Client: Which surface does this binder cover? The target is an N-acetyltransferase domain-containing protein, and the binder is a 92-residue minibinder.

Target: MGDLEIRPTTAEDIPAVVAMLADDPLGARRESPDDLGPYLAAFERLRVDPNQHLVVAVRDGRVVGTLQLTIVPGLSRRGATRSIVEGVRIHRDERGGGLGTQLIEWAIDESRRQNCHLVQLTSDKTRTDAHRFYERLGFEASHTGFKLQL

Starting binder: ENDGSPLMGVKLTKKQLKAVALAVAFHIADNKRGSPPAKRGLRIYKNLNKSGIDVELGSNDFRSLYKIAEKQAKDDPDLAQAAEKLRKRLAQ

In silico complex, binder last:
Amino acid sequence: MGDLEIRPTTAEDIPAVVAMLADDPLGARRESPDDLGPYLAAFERLRVDPNQHLVVAVRDGRVVGTLQLTIVPGLSRRGATRSIVEGVRIHRDERGGGLGTQLIEWAIDESRRQNCHLVQLTSDKTRTDAHRFYERLGFEASHTGFKLQL
Amino acid sequence: ENDGSPLMGVKLTKKQLKAVALAVAFHIADNKRGSPPAKRGLRIYKNLNKSGIDVELGSNDFRSLYKIAEKQAKDDPDLAQAAEKLRKRLAQ
């Protein structure tokens, strides 16, 4: 019914954001909805960082999605700036309704406003539907991602 | 903070606590920000985070926690077990 608003996350939104992060098989293993301490501490660091944009999507006063956009200034490519999208989550009752597209389009538009020359993300290699989704939006799987656990 | 009513307690397992916390977080997300249900949910959620497995809430918040857990318990065994513990405590 109501229009979608995408706005900066506030501390009051953190429980809903954590719930959405925990509401998937990978998130269930690594998230702790019963312990907000680490999340609130991280949120304060994000809130004061001009290169960090943690946002929520709101419909009818309810938090229905979240996304984190990081602006990464760089020296290479004549000082080009890029962005990284992570933490994209949709409320379980809103999946399949186009909200994911609206969130990613917001991130792309914000990246343009920030003069980014590209937007990048990574997706778990087993999530083939997410791969197709991002490809339809113009993303290319052009690079291999490497992680080292510390 | 509590709701001003007498305290009620129950001991949950770690899995049950995690399930209940998630149910309350979704309850908050399912209600308009600043509404009475969302404010009560936030108070309950903060108390769960503070108490850990030894849950202690004012009796009105305890009853609300039970209703939140019961409403979402379908297909979640840990949440269903937690809801049953809450129900039994309320029956005392």

Consultant: It covers the target's helical stretch around P15 and A19, the neighbouring P33 to L36 segment, and loops around G61 and H91. The binder uses its first two helices and the loop between them. All structures and binding outcomes here come from computational prediction, not measurement.

Client: Would you classify binding with F26W as increased, decreased or unchanged?

Consultant: Greatly increased, in the prediction. In the binder's first helix, F26 rests against target A19, D23, H91 and R92. Tryptophan keeps those neighbours and also reaches M20, although binder A25 loses touch with target A19. The larger ring probably fills this site more completely. This mutant becomes the incumbent, the design that subsequent replacements build on and are compared with.

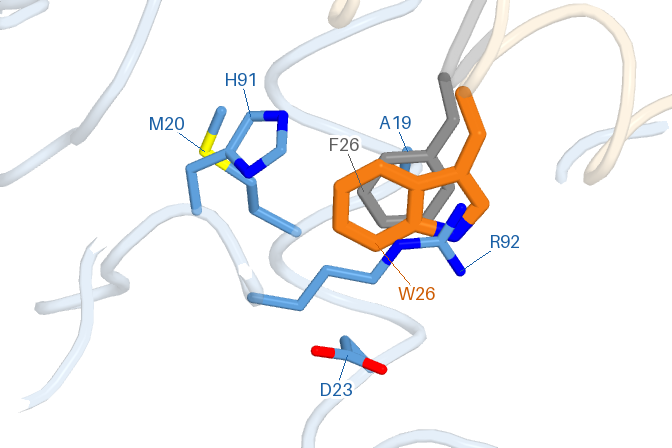
F26W beside target A19, M20, D23, H91 and R92, with the old side chain gray, the new one orange and target residues blue. In every panel, a dashed line is a polar contact in that particular model; the text goes by what most predictions agree on, which may be fewer bonds.

Client: If we swap in A21L, does the binder hold on any differently?

Consultant: Yes, its predicted hold is far weaker. Either side chain at this first-helix position meets target P33 and D34, but with leucine, binder R33 stops packing against target E12, and binder Y45 against target P33. The extra bulk may disturb a close fit.

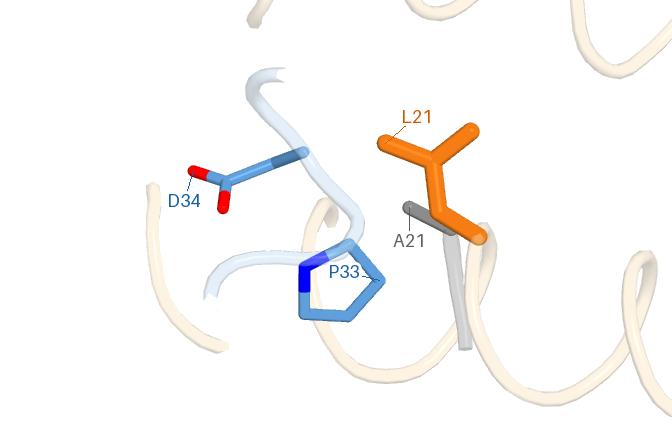
A21L beside target P33 and D34.

Client: How would Y45F change engagement with the target?

Consultant: It leaves modelled engagement about unchanged. Y45, in the binder's second helix, lies against target P15, P33 and L36 and hydrogen-bonds to the P33 backbone. Phenylalanine retains only P15 and L36, suggesting that the hydroxyl is dispensable. The incumbent keeps tyrosine.

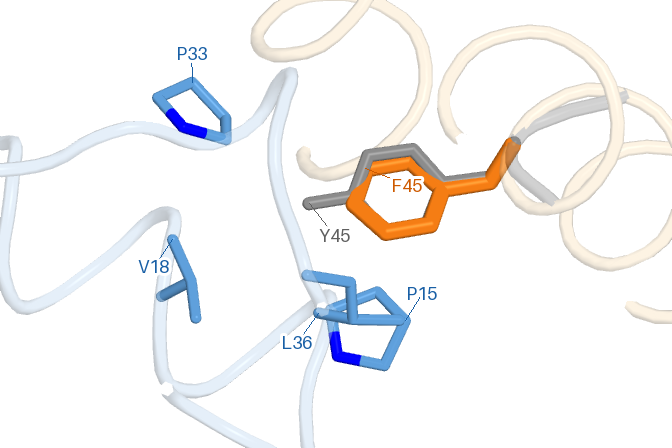
Y45F with target P15, V18, P33 and L36.

Client: Does N49Y strengthen binding?

Consultant: No, predicted binding gets weaker. From the second helix, binder N49 touches target D34, D35 and L36 and hydrogen-bonds to the backbone of the latter two. Tyrosine touches D35, L36 and G37 but makes neither bond. Its ring apparently cannot make up for the small amide's backbone pairing.

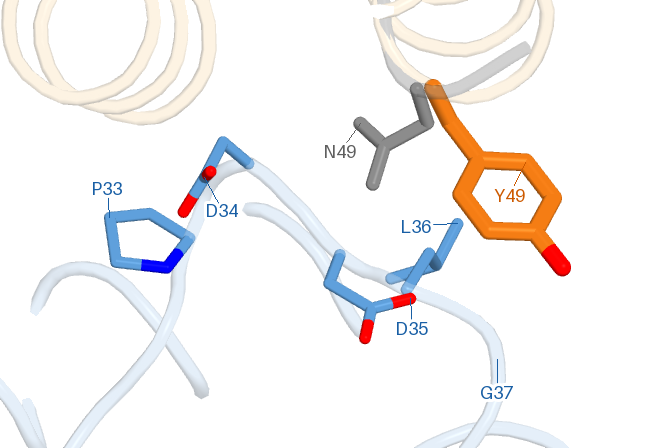
N49Y along target P33 to G37.

Client: Is binding gained or reduced with L42K?

Consultant: Sharply reduced, by the prediction. Binder L42, also in the second helix, contacts target E12 and P15. Lysine forms a salt bridge with E12 but leaves P15. Nonpolar contact with that proline seems worth more than the charge pair.

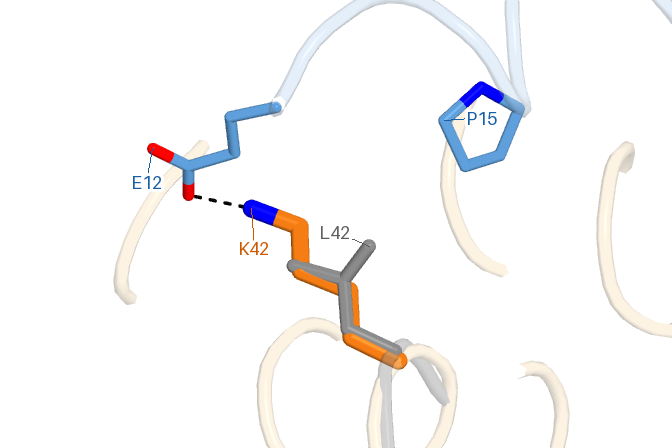
L42K beside target E12 and P15.

Client: Is binding preserved in the K18R mutant?

Consultant: Yes, computed binding is essentially preserved. K18, in the binder's first helix, hydrogen-bonds to the target's E31 backbone and lies against P33 and D34. Arginine keeps all this and adds a bond to the target's A28 backbone without evident benefit. Either long, positive side chain seems to serve, and lysine stays.

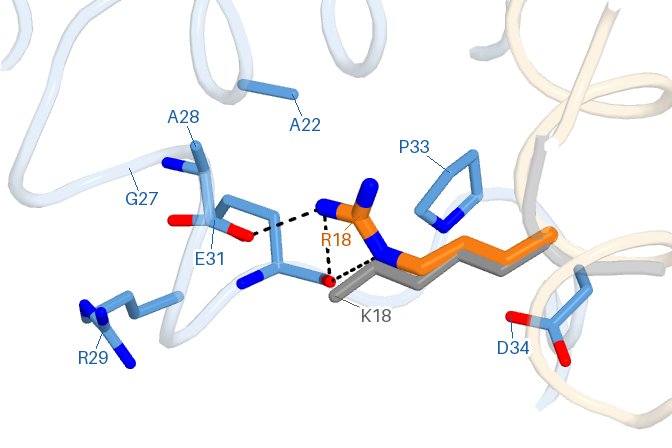
K18R near target A28, E31, P33 and D34.

Client: How would you classify the effect of D30N on binding?

Consultant: About unchanged, as modelled. Binder D30, in the first helix, hydrogen-bonds to target H91 but sits near the similarly negative D93. Asparagine keeps the bond and removes the charge, so that repulsion probably costs little. The incumbent retains D30.

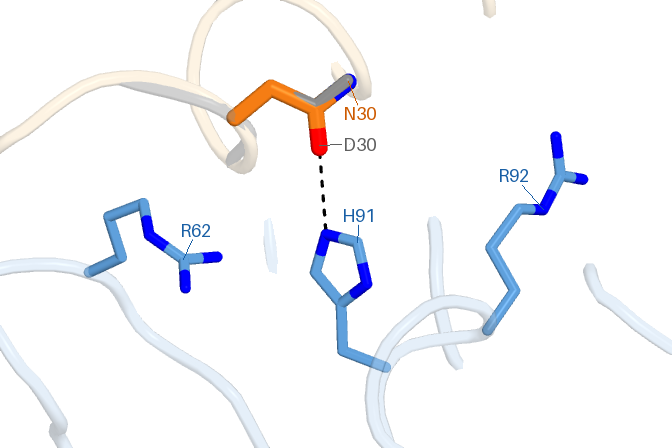
D30N with target R62, H91 and R92.

Client: Does the binder hold on differently if we swap in L42W?

Consultant: Not really; the predicted hold is much as before. Tryptophan keeps leucine's contacts with target E12 and P15, reaches L36 and hydrogen-bonds to the E12 backbone. Unlike lysine, it still covers P15, which may be what matters. Leucine stays.

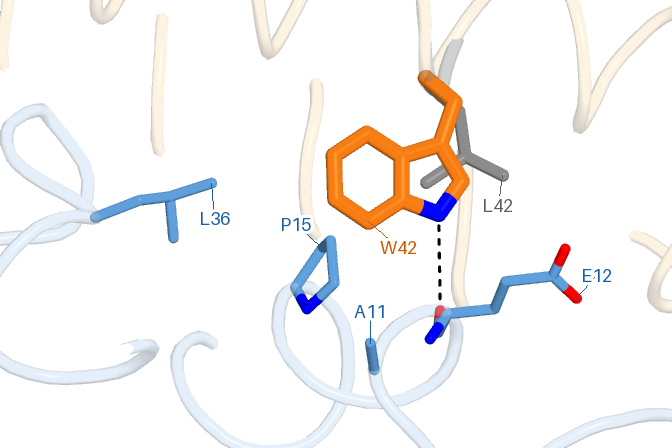
L42W among target A11, E12, P15 and L36.

Client: How would Q72W change engagement?

Consultant: It greatly weakens predicted engagement. Q72, in the binder's third helix, only grazes target R92, whereas tryptophan settles against it. These contacts don't explain the loss.

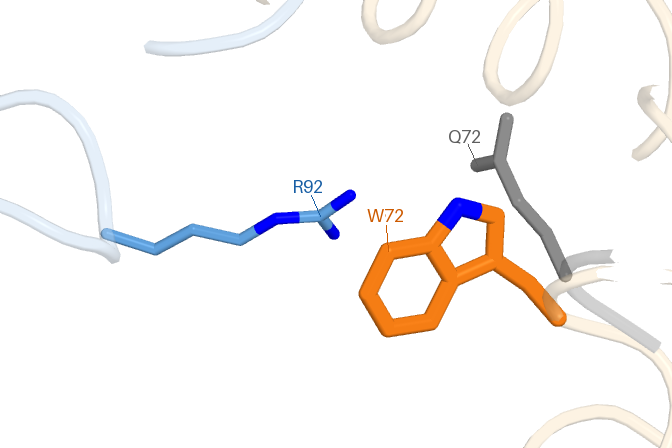
Q72W beside target R92.

Client: Does A25F strengthen binding?

Consultant: No, binding is expected to be far weaker. In the incumbent, first-helix A25 sits against target P15. The mutant cannot be placed reliably on the target, so its contacts are unknown. A plausible reading is that the ring won't fit where a methyl group does.

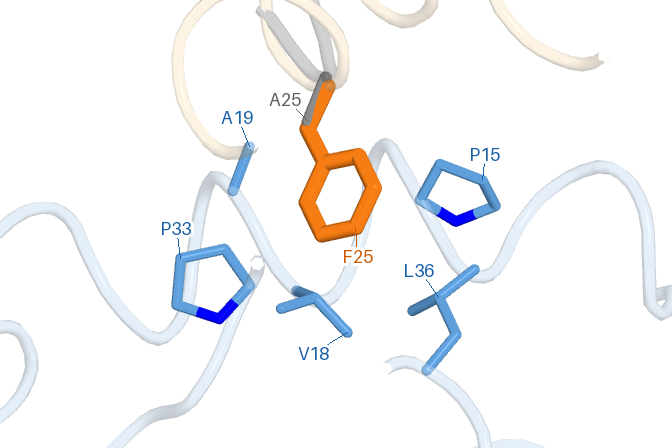
A25F with target P15, V18, A19, P33 and L36.

Client: Is binding gained or reduced with Y45Q?

Consultant: Reduced, in the prediction. Like phenylalanine, glutamine keeps target P15 and L36 and loses P33. Here, though, binder N49 also loses its bond to target D35 and its packing against L36, and binder K32 leaves target D60. Since phenylalanine is tolerated, the aromatic ring probably helps seat this region.

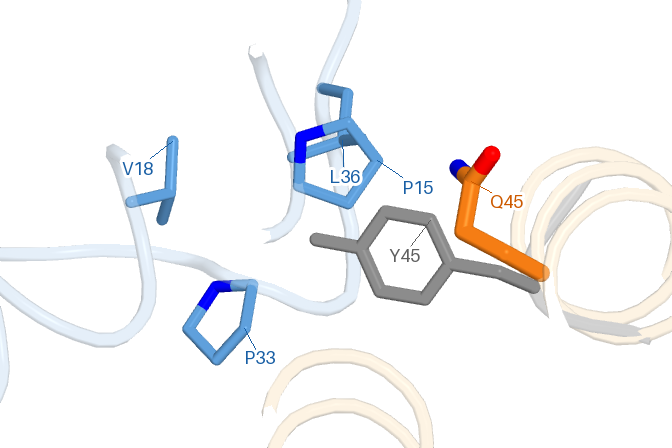
Y45Q with target P15, V18, P33 and L36.

Client: Is binding preserved with K32L?

Consultant: No, modelled binding is reduced. K32, in the binder's loop, rests on target D60, while leucine meets G61 instead. Binder R33 and L42 both stop packing against target E12. Lysine may suit these acidic surroundings better, or the loop may shift.

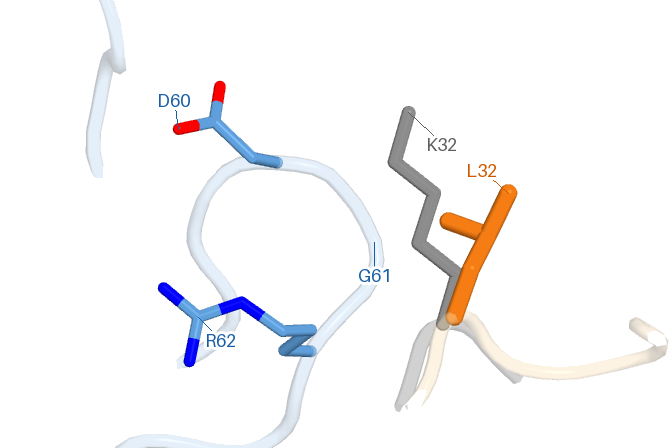
K32L beside target D60, G61 and R62.

Client: Is binding increased, decreased or unchanged with A21D?

Consultant: Greatly decreased, as computed. Aspartate still touches target P33 and D34, but binder R33 loses its packing against target E12, and binder N49 its bond to the target's D35 backbone. A negative charge near D34 may hurt, though leucine's poor showing suggests size as the shared problem.

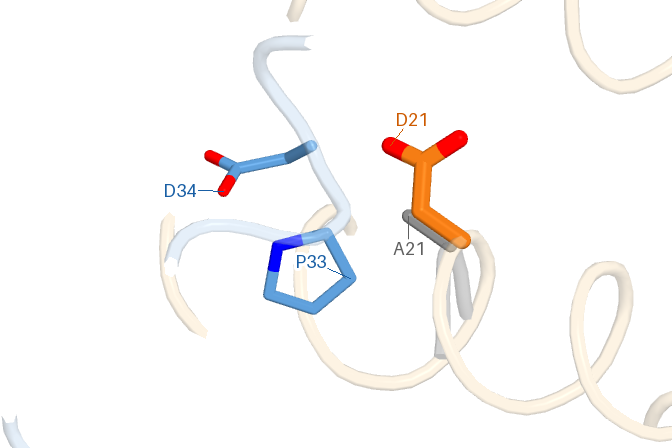
A21D beside target P33 and D34.

Client: If we swap in L22N, does the hold change?

Consultant: Yes, the binder is predicted to hold far less well. Its L22, in the first helix, spans target A19 and P33, while asparagine reaches only P33. The polar replacement likely breaks a hydrophobic link between the target's helix and loop.

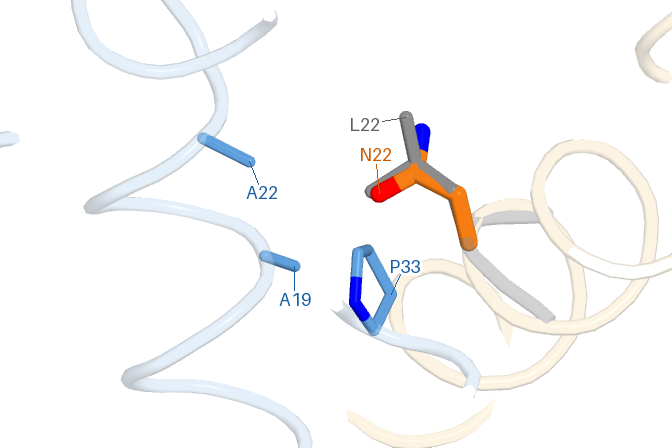
L22N with target A19, A22 and P33.

Client: How would R33V change engagement?

Consultant: It strengthens predicted engagement. In the binder's loop, R33 hydrogen-bonds to target T10, lies against E12 and forms salt bridges with E12 and D13, but sits near the target's positive R7. Valine keeps only the backbone-to-backbone bond with target G61, and binder K32 loses contact with target D60. Relief of repulsion, or a less flexible loop, may outweigh the lost interactions. This mutant becomes the incumbent.

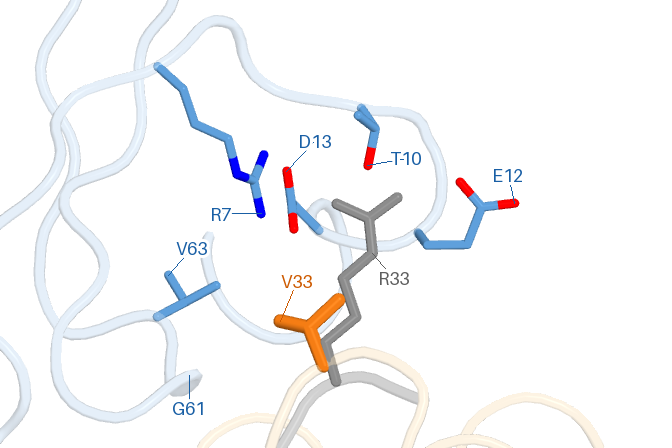
R33V among target R7, T10, E12, D13, G61 and V63.

Client: Which design ranks best overall?

Consultant: F26W+R33V, which is predicted to bind far better than the start and has a confidently modelled interface.

Its sequence: ENDGSPLMGVKLTKKQLKAVALAVAWHIADNKVGSPPAKRGLRIYKNLNKSGIDVELGSNDFRSLYKIAEKQAKDDPDLAQAAEKLRKRLAQ

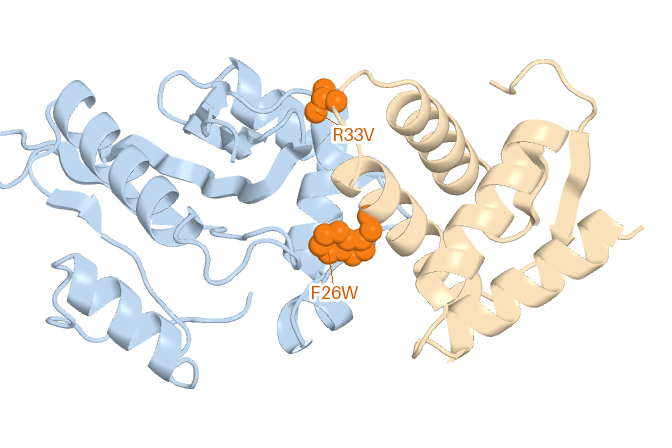
The whole F26W+R33V complex, with the target pale blue, the binder pale orange and the replaced side chains as orange spheres.

Client: So what does this target want from a binder?

Consultant: The predictions favor tryptophan at binder position 26, reaching target M20 between A19 and the H91 loop. Over target P15, A19 and P33, they favor hydrophobic cover: leucine at binder position 22, leucine or tryptophan at 42, and an aromatic ring at 45. Alanine is preferred at 21 and 25, where space appears tight.

Around that core, they favor hydrogen bonds to the target's backbone, from lysine or arginine at binder position 18, asparagine at 49 and the main chain at 33, where valine outranks arginine. Aspartate or asparagine serves at 30, and lysine beats leucine at 32.

They argue against larger side chains at 21 and 25, the polar replacements tried at 22, 42 and 45, tyrosine at 49 and tryptophan at 72. A salt bridge or extra contact alone is no assurance of better predicted binding.